# Nanobody swaps against a trigger factor domain

The target is a trigger factor C-terminal domain-containing protein from a marine sediment metagenome.

Target sequence: MTLIVNGEKIEDSIIQQEAERLRPSYEQAFKDMDPKEREAQLLDWSRENVIERVLINQEAKKNDDPIPEAPRARPESSCESSAH

Starting nanobody, numbered sequentially: QVQLVESGGGLVQAGDSLRLSCAASGRIFIVRFMGWFRQAPGKERERVASIFPSSGSTDYADSVKGRFTISRDNAKRTLYLQMNTLKPEDTAVYYCAAIDQDIDTYWGQGTQVTVSS

This is the structural model for those sequences.
């Protein structure tokens, strides 16, 4: 399923790329965890990282101030384009 | 930068309870993992309890299951370890640790827990 962050589409390949970037350090840190649970949490970890990176990059391109309590991305009802 | 500070340690008798606190201060960052570790004299540091904030999943060392409880407050800047039914073998320096989104690990300075019989 495609994730959309403020109108910006996130390809699954980007999430997988982040997971592979983290995997060596992640699996060393959590070597004793159940493998299925470990993989699921790595994917969650990677998804959250990508969402945050996209949000930060979007903010850096705008003058608008974000809500201070770091809200997660919100699905847009009609989200084909974002304002620049 | 990020600083973790433990508190709540001390000298207690077997059977007593203690609550450890770990306060995070400094730069805001996304915490993906937090945990309590301990090191007794002459032993390697071991994980005691851990939590993944995103899933809420917790895990405990077998030696403390049913006696210790890890938790975070609503502000999510303080981690707790409730230690009940303490035993002399729980004597150790207890460390708080946090791991951020890029697997950078932060450690506190530790707080001594001593359980006398």
């Amino acid at each position: 399923m495609t994730l959309i962050v403020n109108g910006e589409k996130i390809e699954d390949s980007i999430i997988q790329q982040e997971a592979e970037r983290l995997r060596p350090s992640y699996e060393q840190a959590f070597k004793d965890m159940d493998p299925k649970e470990r993989e699921a949490q790595l994917l969650d970890w990677s998804r959250e990282n990508v969402i945050e990176r996209v949000l930060i990059n979007q903010e850096a391109k705008k003058n608008d101030d974000p809500i201070p309590e770091a809200p997660r991305a919100r699905p847009e009802s009609s989200c084909e384009s974002s304002a620049h | 930068q990020v600083q973790l500070v433990e508190s709540g340690g001390g000298l207690v008798q077997a059977g007593d309870s203690l609550r450890l606190s770990c306060a995070a201060s400094g730069r805001i960052f996304i915490v993906r993992f937090m945990g309590w570790f301990r090191q007794a004299p002459g032993k390697e540091r071991e994980r005691v309890a851990s939590i993944f904030p995103s899933s809420g999943s917790t895990d405990y060392a077998d030696s403390v299951k049913g006696r210790f409880t890890i938790s975070r407050d609503n502000a999510k800047r303080t981690l707790y370890l409730q230690m009940n039914t303490l035993k002399p073998e729980d004597t150790a320096v207890y460390y708080c640790a946090a791991i951020d989104q890029d697997i950078d690990t932060y450690w506190g300075q530790g707080t001594q827990v001593t359980v006398s019989s």

Every structure and outcome here is a model's prediction, untested by experiment.

## CDR1 and CDR2 around the target's W45

The binder's R32 lies against the target's W45 and E48 and hydrogen-bonds to N49 and the E48 backbone. Which way does R to L at position 32 move predicted binding?

Result: Downward, with no reliable pose. Leucine cannot make arginine's side-chain hydrogen bonds, which probably matter here.

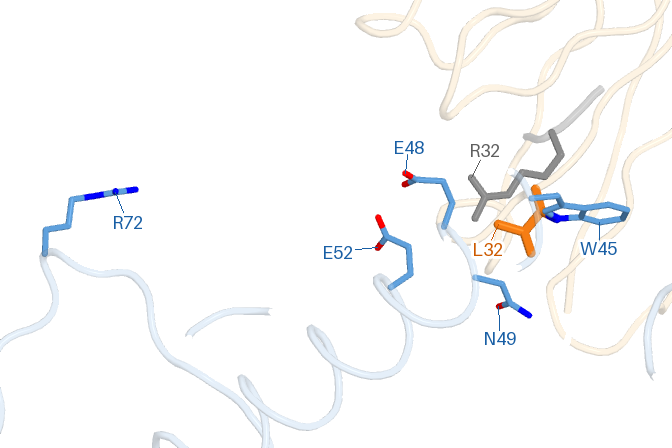
R to L at position 32 near the target's W45, E48 and N49, with the old side chain gray, the new one orange and target residues blue. In every panel, a dashed line is a polar contact in that particular model; the text follows the consensus of the predictions, so the two can differ.

The binder's F52 nestles among the target's F30, M33, Q41 and W45. Is F to S at position 52 likely to harm binding?

Result: Yes, likely very harmful. The model cannot place this variant with confidence; serine presumably leaves the hydrophobic patch unfilled.

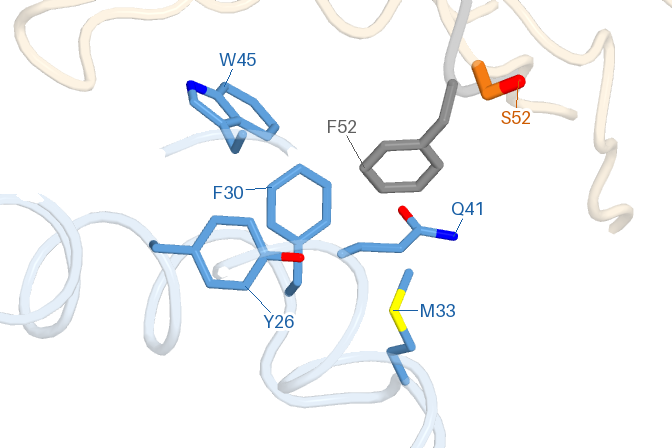
F to S at position 52, overlaid on the parent's pose, with the target's F30, M33, Q41 and W45.

How does R to Y at position 32, beside the target's W45, E48 and N49, rank against the parent, the best design so far?

Result: Below it in predicted binding, with an uncertain pose. Tyrosine can hydrogen-bond, but may miss arginine's charge and flexibility.

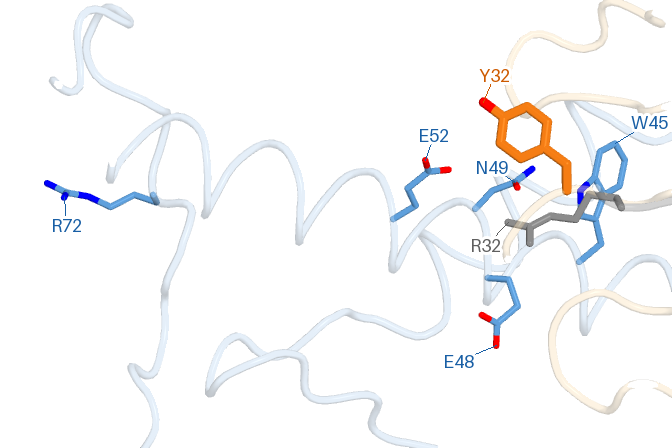
R to Y at position 32, with the target's W45, E48 and N49.

The binder's S55 only grazes the target's Q41. What is the net effect of S to G at position 55?

Result: A predicted loss in binding, and no dependable pose. So light a contact hardly explains this, though glycine might loosen CDR2.

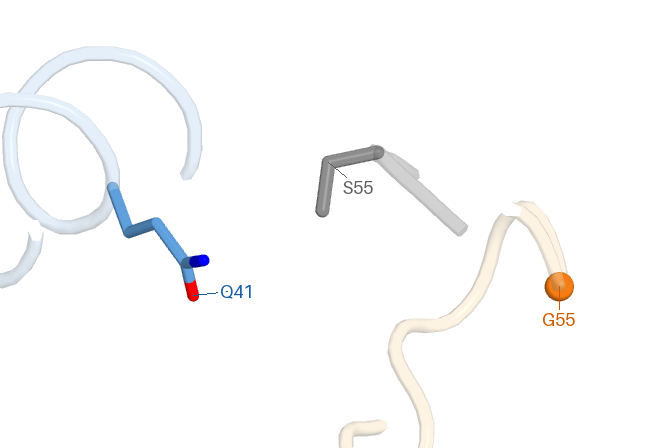
S to G at position 55, overlaid on the parent's pose, with the target's Q41.

Is F to H at position 52, against the target's F30, M33, Q41 and W45, affinity-enhancing, affinity-reducing or neutral?

Result: Affinity-reducing in the model, which settles on no pose. Histidine keeps a ring, but is probably too polar for this patch.

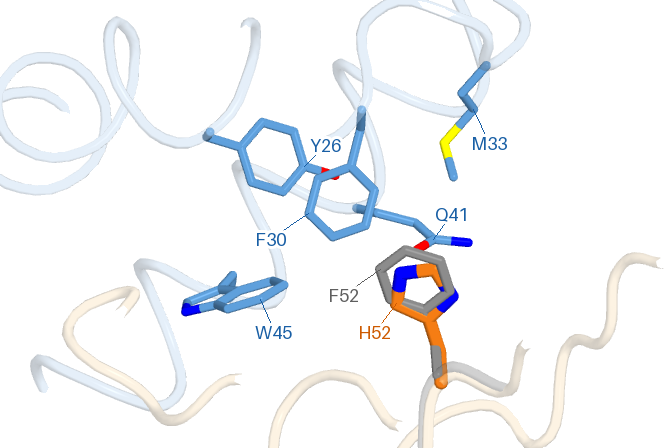
F to H at position 52, overlaid on the parent's pose, with the target's F30, M33, Q41 and W45.

## CDR1 and CDR3 along the target's helices

The binder's I30 touches the target's E52, while its I103 rests on L22, S25, Y26 and W45. Does binding get better or worse with I to N at position 30 plus I to T at position 103?

Result: Much worse, most likely, and the pose is unresolved. Polar threonine may suit that largely hydrophobic site poorly, but this round cannot separate the swaps.

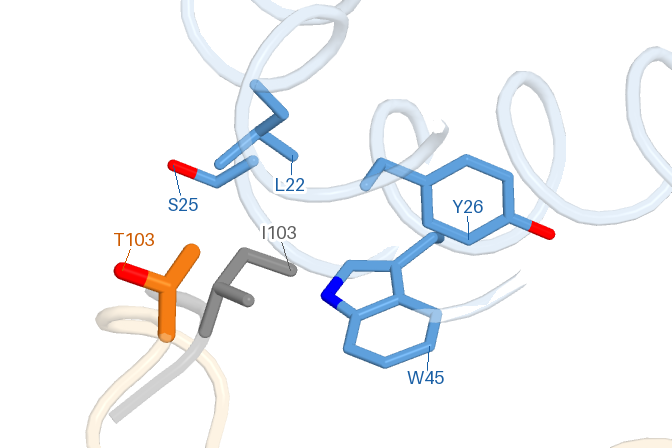
I to T at position 103, overlaid on the parent's pose, with the target's L22, S25, Y26 and W45.

The binder's F33 leans on the target's F30 and W45, and its I103 on L22, S25, Y26 and W45. Where does F to N at position 33 with I to V at position 103 take predicted binding?

Result: Downward, without a trustworthy pose. Both swaps trim nonpolar surface, and either could be responsible.

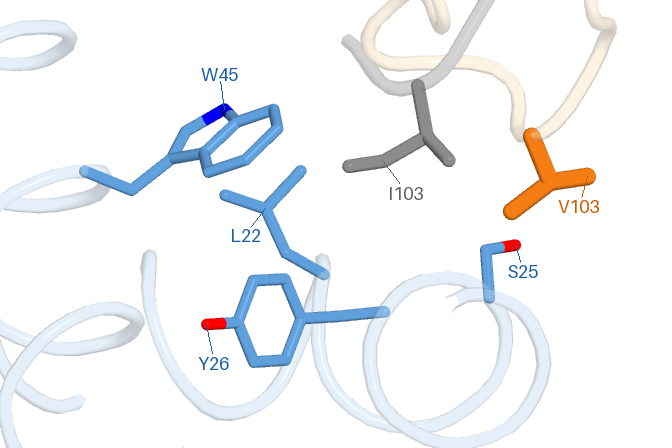
I to V at position 103, overlaid on the parent's pose, with the target's L22, S25, Y26 and W45.

Is R to I at position 32, replacing the hydrogen-bond partner of the target's E48 and N49, likely to be harmful?

Result: Yes, likely severely so, and no clear pose emerges. Isoleucine lacks a polar tip, and its branching near the backbone may fit badly too.

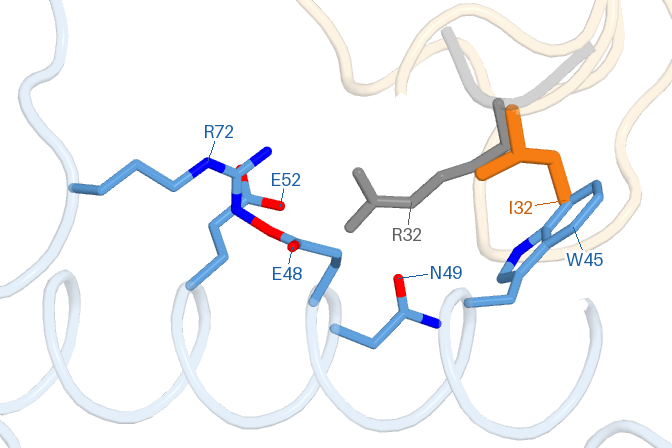
R to I at position 32, overlaid on the parent's pose, with the target's W45, E48 and N49.

How does R to M at position 32, where arginine stretches along the target's W45 and E48, rank?

Result: Below the parent in predicted binding, with its placement in doubt. Methionine is long and flexible, so reach alone seems insufficient.

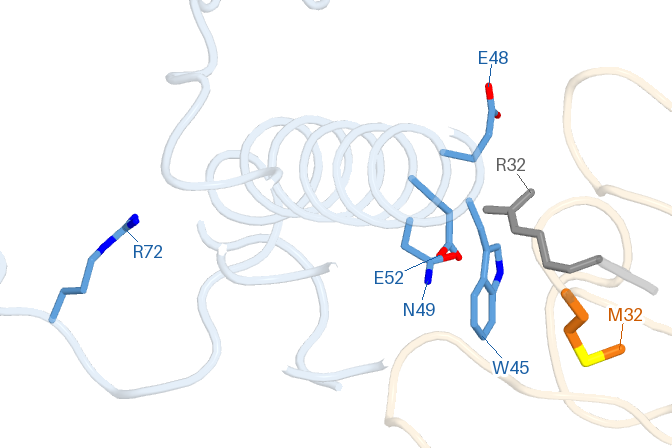
R to M at position 32, with the target's W45, E48 and N49.

## Around the target's N49 and E52

The binder's Q101 touches the target's N49 and makes backbone hydrogen bonds with W45 and N49. What is the net effect of Q to Y at position 101?

Result: A large predicted gain in binding, and this variant becomes the parent. Tyrosine keeps the same contacts, while the binder's F52 loses touch with the target's F30. The contacts do not explain the gain; the ring may steady CDR3.

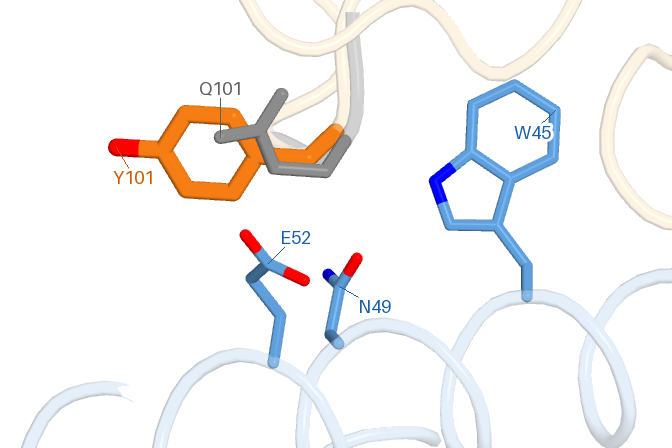
Q to Y at position 101, with the target's W45, N49 and E52.

The binder's F29 has no steady target contact, and its I30 touches the target's E52. Is F to Y at position 29 with I to T at position 30 affinity-enhancing, affinity-reducing or neutral?

Result: Predicted to be affinity-enhancing, so both swaps carry forward. The binder's Y29 brushes the target's E52, T30 makes no lasting contact, and the binder's F52 regains the target's F30. A more polar loop may suit the acidic neighbor, though neither swap can be credited alone.

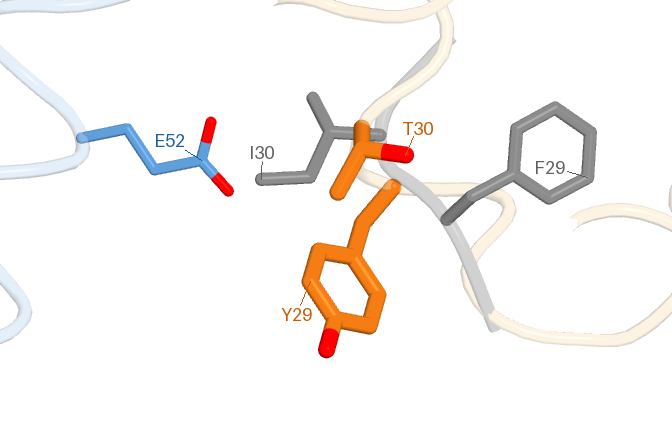
F to Y at position 29 and I to T at position 30, with the target's E52.

## The patch at the target's F30 and M33

Does binding get better or worse with F to Y at position 52, where the ring meets the target's F30, M33, Q41 and W45?

Result: Far worse, most likely, with no convincing pose. Only a hydroxyl is added, suggesting a snug site that tolerates little extra bulk or polarity.

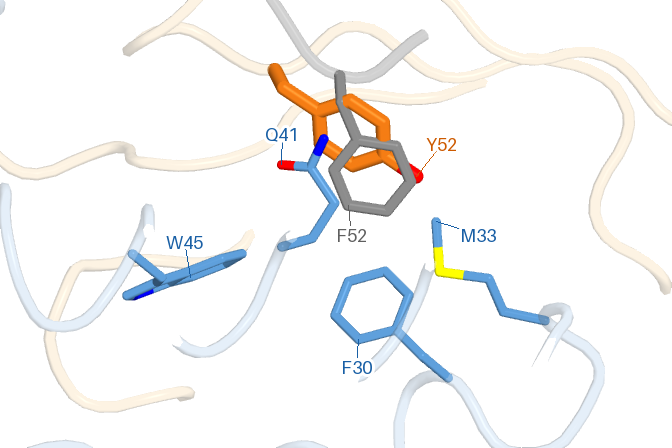
F to Y at position 52, with the target's F30, M33, Q41 and W45.

The binder's F33 and F52 both contact the target's F30 and W45. Which way does F to V at position 33 plus F to R at position 52 move predicted binding?

Result: Sharply downward, leaving the pose uncertain. A charge in the hydrophobic patch is a plausible cause, given the other swaps at position 52, but valine may contribute.

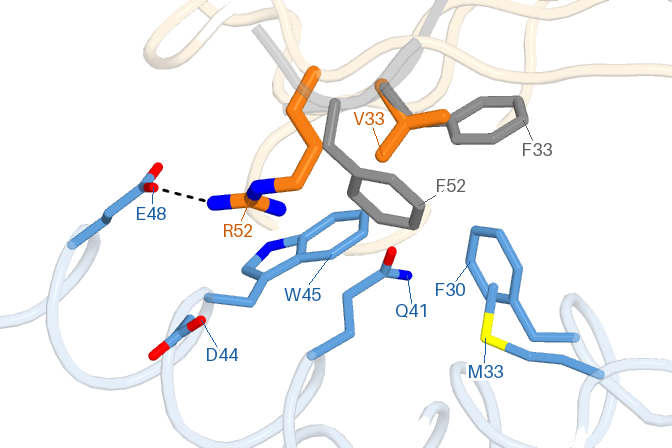
F to V at position 33 and F to R at position 52, with the target's F30, M33, Q41 and W45.

## Hydrogen bonds and salt bridges

The binder's Y101 touches the target's N49 and keeps backbone hydrogen bonds with W45 and N49. Is Y to P at position 101 likely to be harmful?

Result: Yes, likely very harmful. The binder adopts a different pose, with proline against the target's N49, E52 and R53 and a backbone hydrogen bond to R53. Proline lacks a backbone NH and restricts the loop, which probably undoes the original bonds.

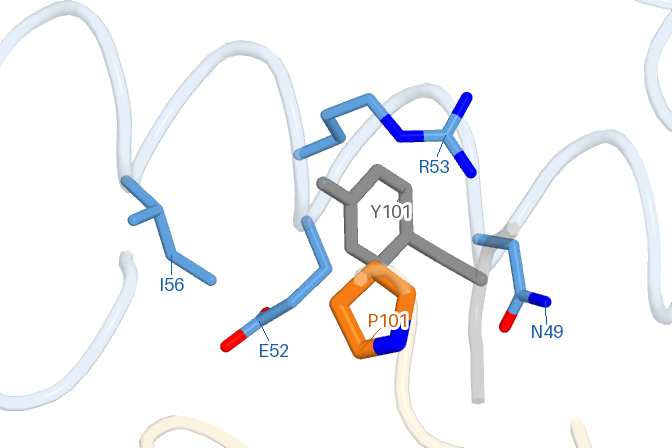
Y to P at position 101, with the parent overlaid on the new pose, near the target's N49, E52 and R53.

The binder's R32 now forms a salt bridge with the target's E52, besides touching W45 and E48 and hydrogen-bonding to N49. How does R to W at position 32 rank?

Result: Far below the parent in predicted binding, with no firm pose. Tryptophan is bulky and, like every replacement tried here, lacks the charge this acidic stretch seems to favor.

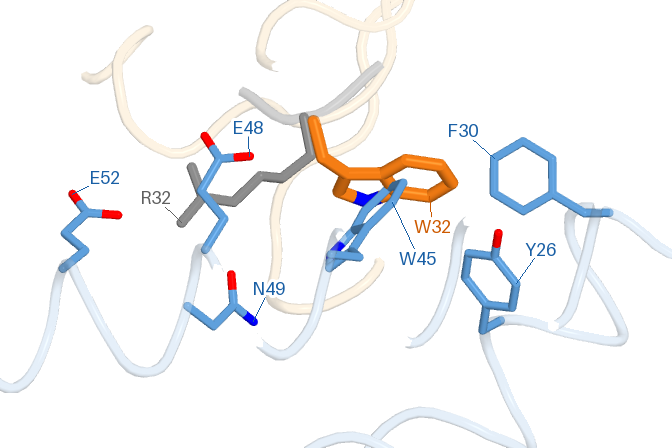
R to W at position 32, overlaid on the parent's pose, with the target's W45, E48, N49 and E52.

The binder's D102 forms a salt bridge with the target's R21. What is the net effect of D to S at position 102?

Result: A large predicted loss in binding. Serine holds no steady contact, and the binder's D59 ends up near the target's like-charged E37. The missing salt bridge is the likeliest cause.

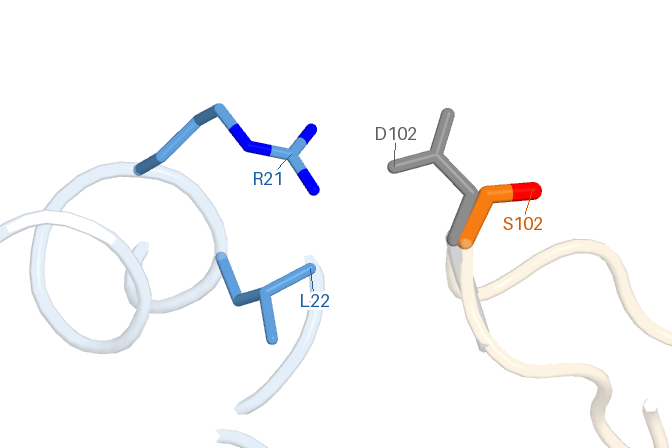
D to S at position 102, with the target's R21 and L22.

## CDR1 at the target's F30 and W45

The binder's F33 rests on the target's F30 and W45. Is F to S at position 33 affinity-enhancing, affinity-reducing or neutral?

Result: Affinity-enhancing, by prediction, and the swap is kept. Serine touches only W45, and the binder's Y101 stops packing against N49. However, the binder's framework R47 gains a salt bridge to the target's D32, its S57 hydrogen-bonds to Q41, and its D59 touches M33. A small residue may let this face settle closer; asparagine and valine, tried only alongside other swaps, do not test that idea.

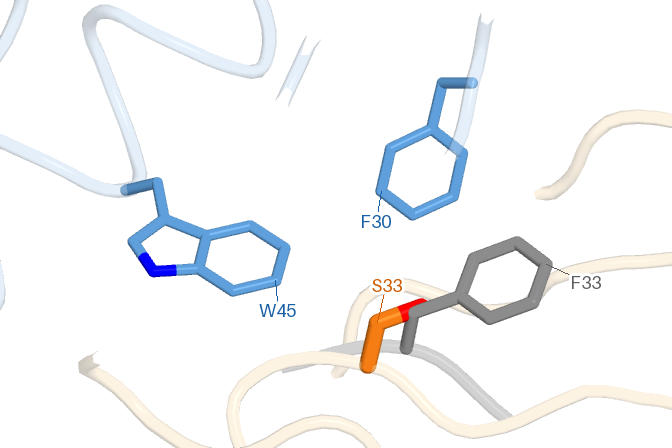
F to S at position 33, with the target's F30 and W45.

## The whole interface

The best design combines F to Y at position 29, I to T at position 30, F to S at position 33 and Q to Y at position 101. It has a confidently modelled interface and is predicted to bind far better than the start.

Its sequence: QVQLVESGGGLVQAGDSLRLSCAASGRIYTVRSMGWFRQAPGKERERVASIFPSSGSTDYADSVKGRFTISRDNAKRTLYLQMNTLKPEDTAVYYCAAIDYDIDTYWGQGTQVTVSS

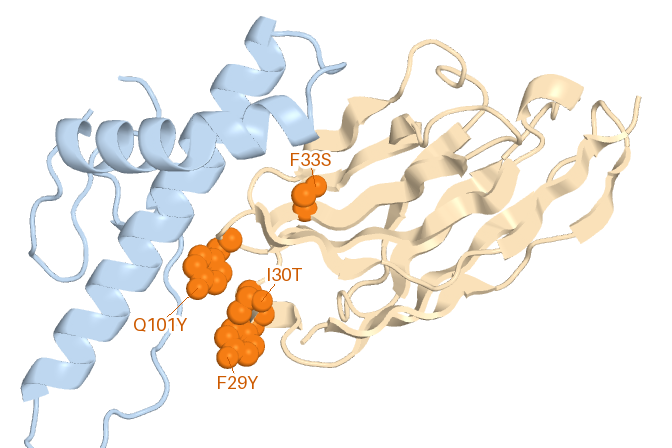
The final complex, with the target pale blue, the binder pale orange and the changed side chains as orange spheres.

What does this target want from a binder? The predictions favor hydrophobic cover around the target's W45, supplied by the binder's F52, I99 and I103, although I99 is never varied and I103 only in paired swaps. Around that core, they favor arginine at binder position 32 for the target's E48, N49 and E52, aspartate at 102 for R21, and tyrosine at 101 with its backbone bonds intact. They also prefer serine to phenylalanine at 33, and the more polar pair at 29 and 30.

The predictions argue against uncharged residues at binder positions 32 and 102, glycine at 55, proline at 101 and anything more polar than phenylalanine at 52, even tyrosine.